Scientist: The target is a DinB-like domain-containing protein from Bacteroidota: MSLVGAAKNEILVVVNQALLDFNHINSESWNEKPNPNQWSRKELLGHLIDSASNNLRRLIVGQYEQGTKIVYHQDEWVSYQNYQEMDIDDLKMLWKLMNEQIARVIGRIPQSKLDNTCDTGKAGVEIHNLVYFIEDYIVHLNYHLKQINDPNFNTHK

The starting design is a 66-residue minibinder: MDPETRFALLRIMFRNGLSREELKELARAIASKMPPEEREEFLAWFRRMLRRAERYERRDRRRDDD

The predicted pose of the binder on its target:
Amino acid sequence: MSLVGAAKNEILVVVNQALLDFNHINSESWNEKPNPNQWSRKELLGHLIDSASNNLRRLIVGQYEQGTKIVYHQDEWVSYQNYQEMDIDDLKMLWKLMNEQIARVIGRIPQSKLDNTCDTGKAGVEIHNLVYFIEDYIVHLNYHLKQINDPNFNTHK
Amino acid sequence: MDPETRFALLRIMFRNGLSREELKELARAIASKMPPEEREEFLAWFRRMLRRAERYERRDRRRDDD
């Protein structure tokens, strides 16, 4: 299977399993903030939506431009989105649909474009190709899903 | 190693709570069963994935400390 076909399928597998796992998290646990400086589970899921949005932009723009700077500031994004006050079922659906869309886009990227690049440097230049964005998207997804599904999430560290 | 298996490995790595050293040992064990010409590329890939996970962990620590 191609890299992009495998990545599309993996994102869908991860999302479908996560939606089942989320059924074990009650509504109070979604809203709870472990401390003022730490995101709630809702805000973490919202951060994954913002990751999908910004990486979708990189994966699309990277197909017709080279080296375009596409960065985002995660704290400002989560703050301005106000995920904490969203209905959790709406938030889950938005996350699901955003991931289905990025997976569809990934699965169609021609091999000839995988070496195209975007710049992700916030303070300078950090050039990466589309393969990097695909792999990094999946690492980031798994990383934060582990946090959301951790039964000890609300334990102060 | 084909892309399907690599992505499944990433999923497993995060779901099982293995330490950094346990993950390195797992990667070396997997690599030892590969043809020699594939081992270095796999280990380089694995190290890149670990570095990305560590970057996210450091980002979270800075947010919690601020």
């Amino acid at each position: 299977m191609s890299l992009v076909g495998a990545a599309k399928n993996e994102i869908l597998v991860v999302v479908n399993q996560a939606l089942l796992d989320f059924n074990h998290i009650n509504s109070e646990s979604w809203n709870e903030k472990p401390n003022p400086n730490q995101w709630s589970r809702k805000e973490l899921l919202g951060h994954l939506i913002d990751s999908a949005s910004n990486n979708l932009r990189r994966l699309i723009v990277g197909q017709y431009e080279q080296g375009t700077k596409i960065v985002y500031h995660q704290d400002e994004w989560v703050s301005y989105q106000n995920y904490q006050e969203m209905d959790i079922d709406d938030l889950k659906m938005l996350w699901k649909l955003m991931n289905e869309q990025i997976a569809r886009v990934i699965g169609r990227i021609p091999q000839s474009k995988l070496d195209n690049t975007c710049d992700t440097g916030k303070a300078g230049v950090e050039i990466h190709n589309l393969v990097y964005f695909i792999e990094d998207y999946i690492v980031h997804l798994n990383y934060h899903l582990k946090q959301i599904n951790d039964p000890n999430f609300n334990t102060h560290k | 190693m084909d892309p399907e298996t690599r992505f499944a490995l990433l999923r497993i790595m995060f779901r099982n709570g293995l330490s950094r050293e346990e993950l390195k040992e797992l990667a070396r064990a997997i690599a030892s069963k590969m043809p020699p010409e594939e081992r270095e590329e796999f280990l380089a890939w694995f190290r890149r994935m670990l570095r990305r996970a560590e970057r996210y962990e450091r980002r979270d620590r800075r947010r919690d400390d601020d």

How does it sit?

Colleague: The structures, and every verdict on binding, are computed rather than measured. The binder's first and third helices lie against a mostly helical surface. In the first, Phe7 covers target Ala6, Ala7, Glu10 and Ile138, while Leu10 and Phe14 meet target Val139. The third runs past target Tyr132, Asp136 and Tyr143. This design is our initial baseline.

Scientist: Binder Arg15 forms a salt bridge with target Asp21, and Arg59 hydrogen-bonds to target His47, Gln74 and His144. Should Arg15His/Arg59Asn go into affinity maturation?

Colleague: It's optional; predicted binding seems unaffected. His15 hydrogen-bonds to target Asn142 and touches Lys146, while Asn59 finds no lasting partner. The original links look dispensable.

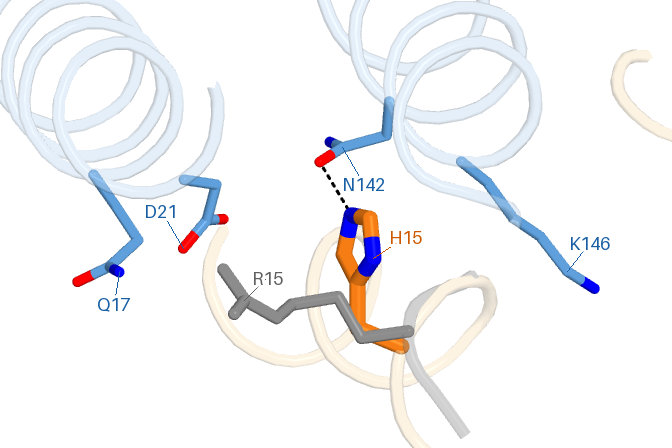
Arg15His, with the old side chain gray, the new one orange, and target Gln17, Asp21, Asn142 and Lys146 blue. Dashes in these pictures mark polar contacts in a single prediction; some don't hold up in repeat predictions, and the text doesn't count them.

Scientist: Leu10 rests on target Val139, and Trp45 hydrogen-bonds to target Glu135. Would ordering Leu10Tyr/Trp45Arg give me a better binder?

Colleague: No, a much worse one, by prediction. Tyr10 still meets Val139 and Arg45 pairs with Glu135, but the binder shifts, and its third helix loses contacts, including those with target Tyr132 and Glu126. Either replacement may fit poorly.

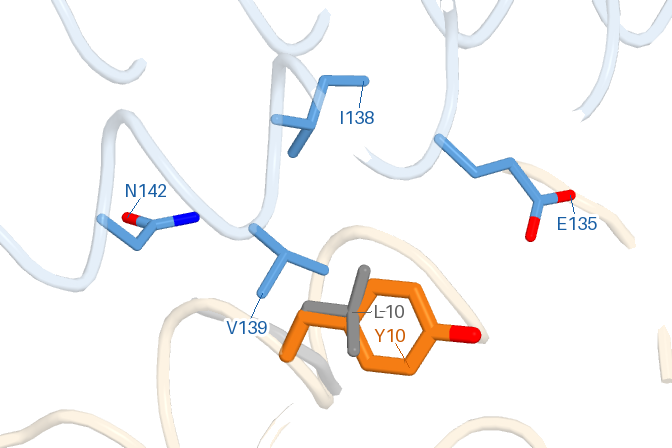
Leu10Tyr beside target Glu135, Ile138 and Val139.

Scientist: Tyr56 hydrogen-bonds to target Asp136 and lies against His140 and Tyr143. Changing it along with Leu10, is Leu10Gln/Tyr56Trp favourable or unfavourable?

Colleague: Neither; it looks neutral in the model. Gln10 keeps the Val139 contact, and Trp56 spreads over target Asp136, Val139, His140 and Tyr143. The broader ring may compensate for the missing hydrogen bond.

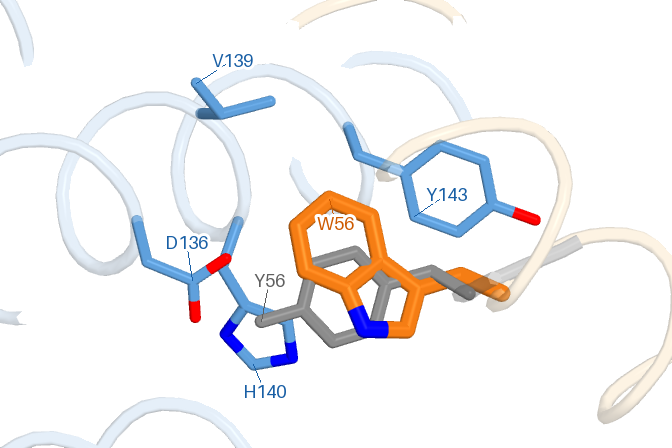
Tyr56Trp with target Asp136, Val139, His140 and Tyr143.

Scientist: Glu4 touches target Met1, and Leu10 is still against Val139. Does Glu4Gln/Leu10Lys favour binding?

Colleague: It is predicted to disfavour it strongly. Gln4 only grazes the target, and Lys10 abandons Val139 for a salt bridge with target Glu135. I suspect that trades away useful hydrophobic contact, though the edits aren't separated.

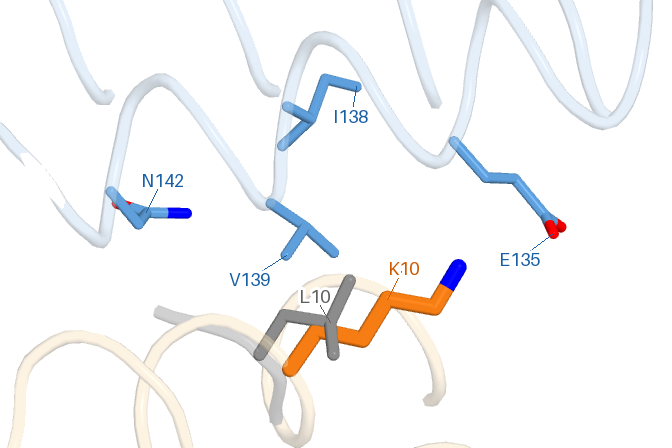
Leu10Lys near target Glu135, Ile138 and Val139.

Scientist: Asp60 hydrogen-bonds to target Tyr143 and Gln147, while Asp64 just brushes target Asn37 and Gln38. Is binding preserved in the Asp60Val/Asp64Tyr variant?

Colleague: Yes, essentially, as modelled. Val60 loses both bonds, and Tyr64 settles against Gln38. Either the changes offset each other or neither matters much.

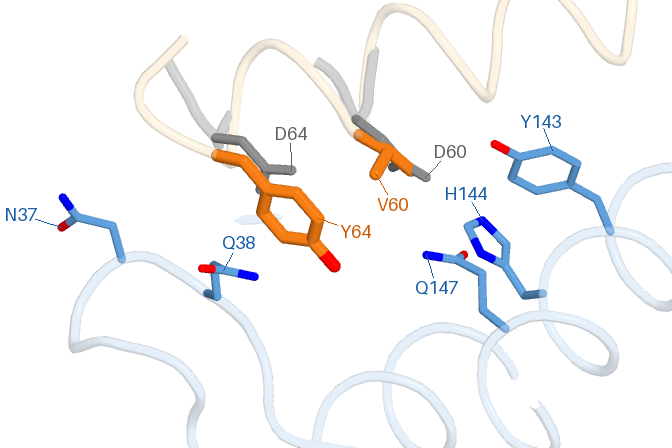
Asp60Val/Asp64Tyr with target Asn37, Gln38, Tyr143 and Gln147.

Scientist: Phe7 covers that patch around the target's two alanines, and Asp64 sits lightly by Gln38. Which way does Phe7Trp/Asp64Phe shift affinity?

Colleague: Downward, by prediction. Trp7 keeps the patch and adds target Glu135, and Phe64 meets Gln38, but binder Met49 leaves target Val139. Since a ring at 64 was tolerated before, tryptophan's bulk is the likelier problem.

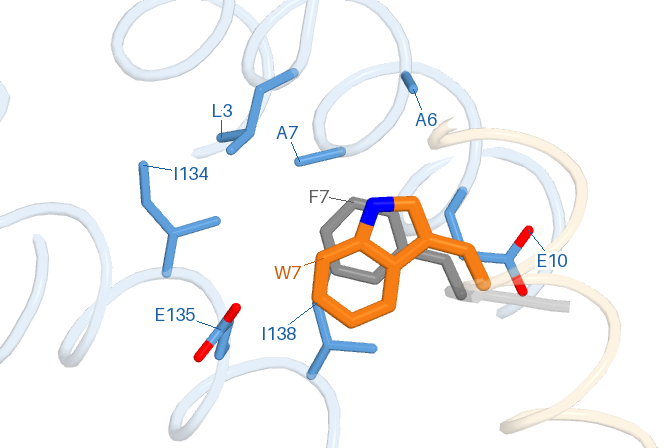
Phe7Trp with target Ala6, Ala7, Glu10, Glu135 and Ile138.

Scientist: Arg55 makes a salt bridge with target Glu126, and Glu4 touches Met1. Is Glu4Ile/Arg55Gln worth including?

Colleague: It's optional; computed binding hardly moves. Ile4 stays on Met1, and Gln55 has no stable contact, so that salt bridge probably contributes little.

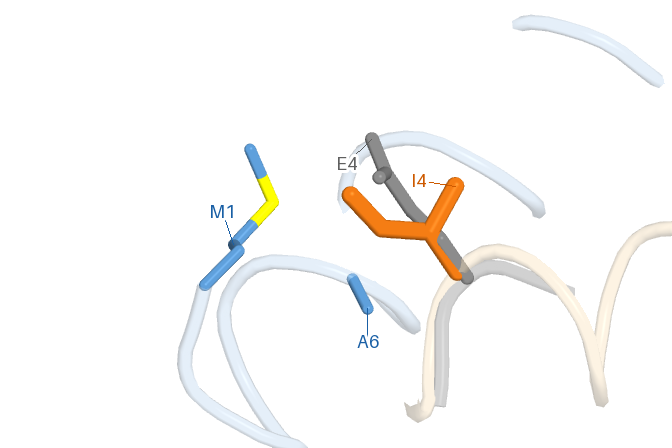
Glu4Ile beside target Met1 and Ala6.

Scientist: Arg63 leans on target Trp39, and Tyr56 sits among Asp136, His140 and Tyr143. Would Tyr56Leu/Arg63Leu be a better binder?

Colleague: No, it's expected to be worse. Leu63 retains Trp39. Leu56 still meets His140 and Tyr143 but cannot hydrogen-bond to Asp136. Unlike tryptophan, it may offer too little surface in exchange.

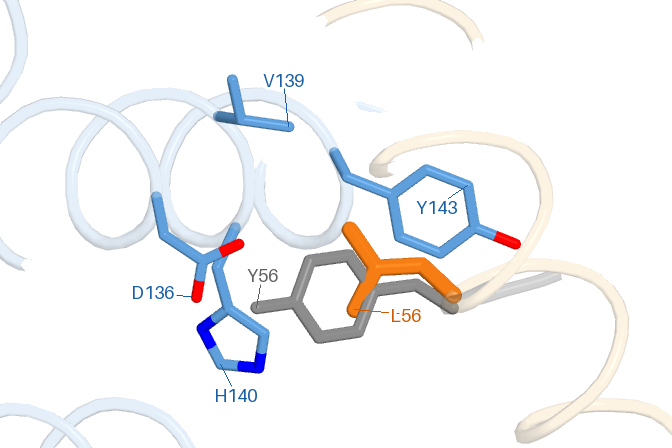
Tyr56Leu with target Asp136, His140 and Tyr143.

Scientist: Arg11 pairs with target Glu10 and touches Val14. Bringing in the lightly engaged Asp64 again, is Arg11Asp/Asp64Tyr favourable?

Colleague: Unfavourable, the model says. Tyr64 lies against target Asn37 and Gln38, while Asp11 puts a negative charge beside Glu10. Repulsion is the likely cause, as Tyr64 also appeared in a neutral variant.

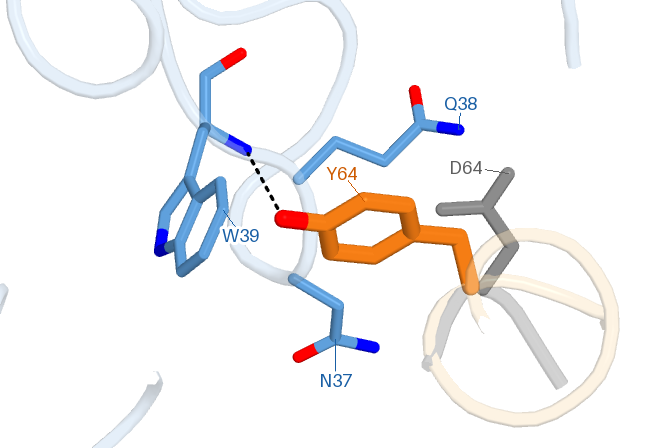
Asp64Tyr with target Asn37, Gln38 and Trp39.

Scientist: What does Arg55Lys/Arg59Lys do to binding, given Arg55's bridge to target Glu126 and Arg59's hydrogen bonds?

Colleague: It is predicted neither to favour nor to disfavour it. Lys55 scarcely reaches Glu126, and Lys59 loses those bonds and approaches the like-charged target Lys122. Again, neither arginine seems essential.

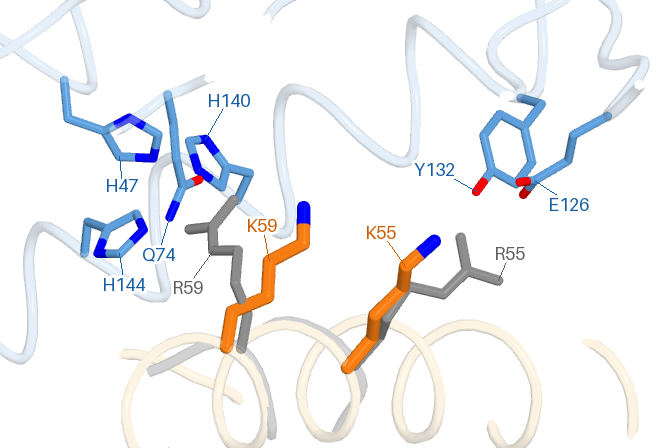
Arg55Lys/Arg59Lys with target His47, Gln74, Glu126 and His144.

Scientist: Arg52 rests against target Tyr132, and Glu4 against Met1. Is binding preserved with Glu4Ser/Arg52Pro?

Colleague: No, predicted binding is reduced. Ser4 makes only glancing contact, and Pro52 loses Tyr132. Proline lacks the backbone NH a helix needs, so it may also distort the third helix.

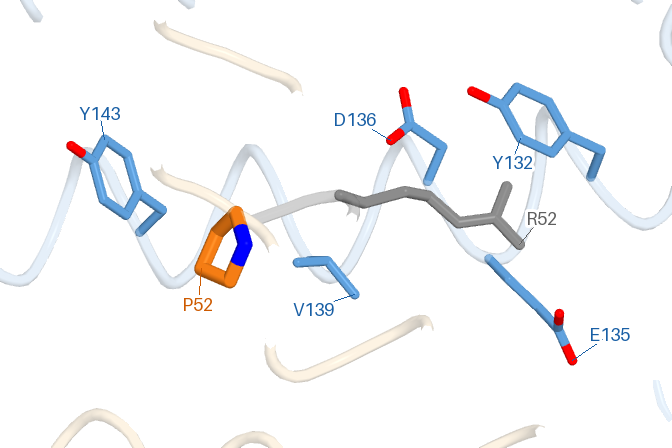
Arg52Pro near target Tyr132, Asp136 and Val139.

Scientist: Phe14 contacts target Val139, Asn142 and Tyr143, and Arg55 pairs with Glu126. Where does Phe14Ile/Arg55Lys move affinity?

Colleague: Upward in the predictions, so this becomes the baseline. Ile14 keeps all three neighbours, Lys55 has no consistent partner, and binder Arg11 and Arg15 now reach Asn142. The smaller isoleucine may allow a closer fit, though no variant tests it alone.

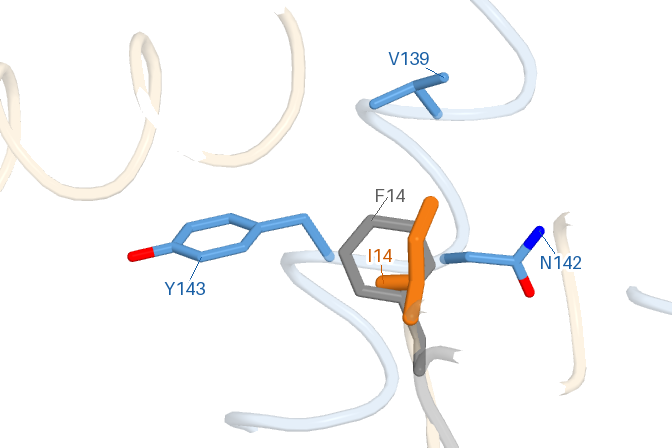
Phe14Ile with target Val139, Asn142 and Tyr143.

Scientist: In this baseline, Leu10 and Tyr56 both touch target Val139, and Tyr56 still bonds to Asp136. Should Leu10Arg/Tyr56Phe go forward?

Colleague: No; it is predicted to undermine binding badly. Arg10 stays by Val139 and pairs with target Glu135, which binder Trp45 and Met49 both release. Phe56 loses the Asp136 bond. Charge at 10 may be costly, as with lysine, but the missing hydroxyl could share the blame.

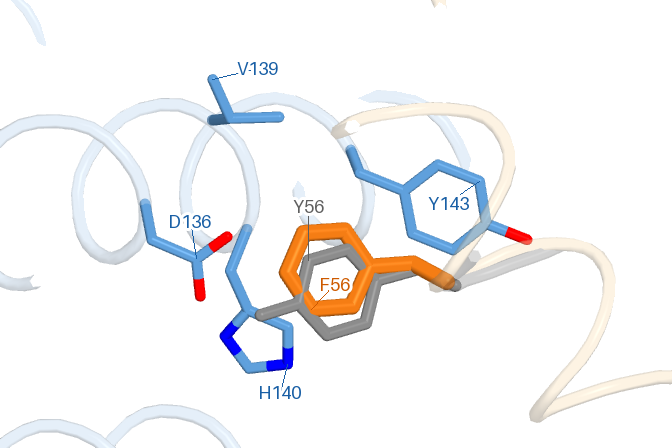
Tyr56Phe with target Asp136, Val139, His140 and Tyr143.

Scientist: Pro3 touches target Leu3, while Arg11 pairs with target Glu10 and meets Asn142. Would ordering Pro3Leu/Arg11Tyr improve on what I have?

Colleague: No, the prediction is a far worse binder. The new leucine keeps proline's contact, but Tyr11 only skims the surface. Losing the Glu10 salt bridge is a plausible cause, consistent with the aspartate variant.

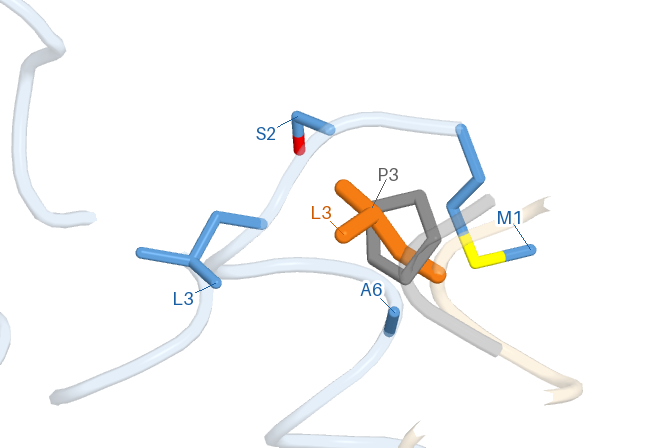
Pro3Leu beside target Met1, Leu3 and Ala6.

Scientist: Glu4 now contacts target Met1 and Ala6, and Glu57 touches target Tyr143. Is Glu4Gly/Glu57Asp favourable or unfavourable?

Colleague: Neither; it looks neutral computationally. Asp57 retains Tyr143, and Gly4 makes almost no contact, suggesting position 4 needs no side chain.

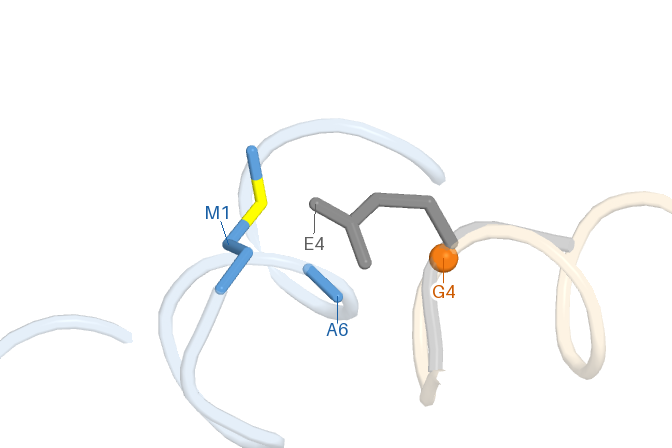
Glu4Gly beside target Met1 and Ala6.

Scientist: Arg52 lies against target Tyr132 and Val139, and Ala53 is just within reach of Val139 and Tyr143. Does Arg52Leu/Ala53Val favour binding?

Colleague: It does, by prediction, and becomes the baseline. Leu52 contacts Tyr132, Val139 and now Asp136, while Val53 remains marginal. Binder Lys55 gains a hydrogen bond to Tyr132 and a salt bridge with Asp136. Leucine may suit this partly hydrophobic patch and leave room for the lysine, though valine could also contribute.

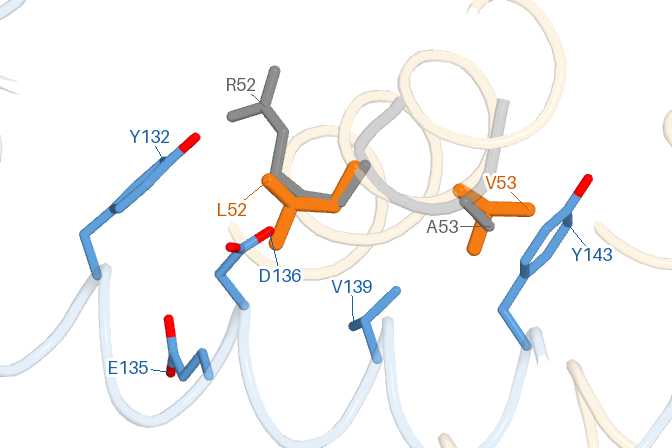
Arg52Leu/Ala53Val with target Tyr132, Asp136, Val139 and Tyr143.

Scientist: Pro3 still touches target Leu3, and Asp65 has no regular partner. Does the Pro3Ile/Asp65Arg variant preserve binding?

Colleague: Yes, predicted binding is essentially unchanged. Ile3 adds target Ala6, and Arg65 stays unengaged. Binder Trp45 loses its bond to target Glu135, apparently at little cost.

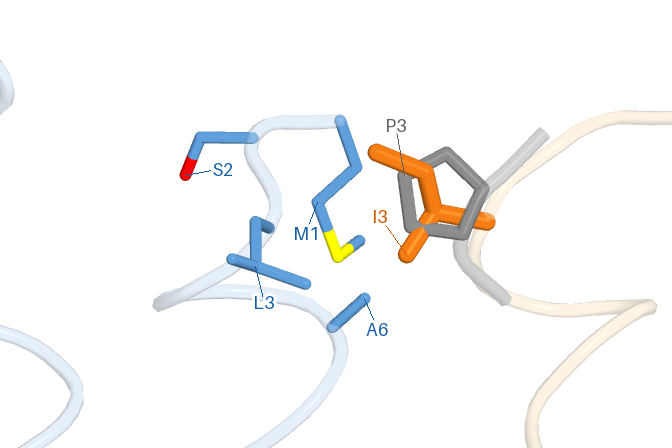
Pro3Ile beside target Leu3 and Ala6.

Scientist: Val53 grazes target Val139 and Tyr143, and Arg63 leans on Trp39. Which way does Val53Ile/Arg63Glu shift affinity?

Colleague: Neither way, as modelled. Ile53 stays marginal, and Glu63 leaves Trp39 for faint contact with target Gln74 and Asp75. The binder's tail picks up target Arg58, Tyr72 and Gln74, perhaps offsetting that loss.

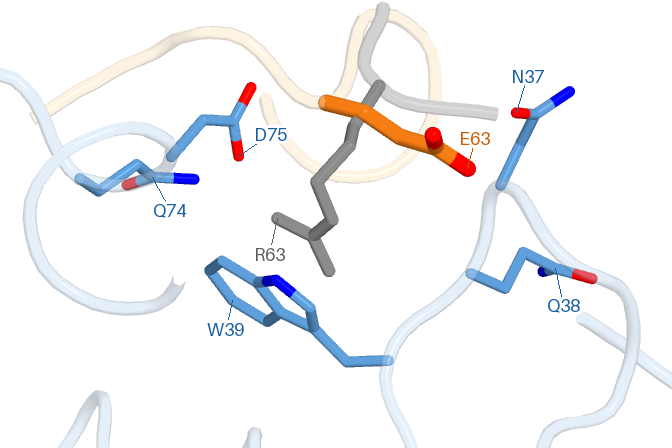
Arg63Glu with target Trp39, Gln74 and Asp75.

Scientist: Which design comes out best overall?

Colleague: The one carrying Phe14Ile/Arg52Leu/Ala53Val/Arg55Lys. It is predicted to bind better than the start, with a confidently modelled interface: MDPETRFALLRIMIRNGLSREELKELARAIASKMPPEEREEFLAWFRRMLRLVEKYERRDRRRDDD

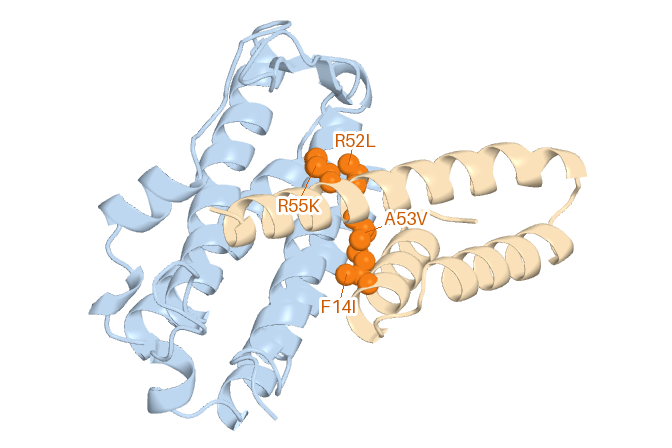
The final complex, with the target pale blue, the binder pale orange and the changed side chains as orange spheres.

Scientist: So what does this target want from a binder?

Colleague: The edits came in pairs, so individual preferences are inferences. The predictions favour compact hydrophobic side chains around target Val139: binder Leu10, Ile14 and Leu52, with Val53 alongside. They favour Phe7 over the target's alanine patch, and tyrosine or tryptophan at 56 against His140 and Tyr143. The best design also pairs Arg11 with target Glu10 and Lys55 with Asp136, although position 55 was tolerant earlier. Positions 4, 15, 59, 60 and 65 look permissive.

The predictions argue against positive charge or a large ring at 10, tryptophan at 7, aspartate or tyrosine at 11, proline at 52, and leucine or phenylalanine at 56. New salt bridges to target Glu135 appear only in variants with much weaker predicted binding, so they seem a poor exchange for a good fit around Val139.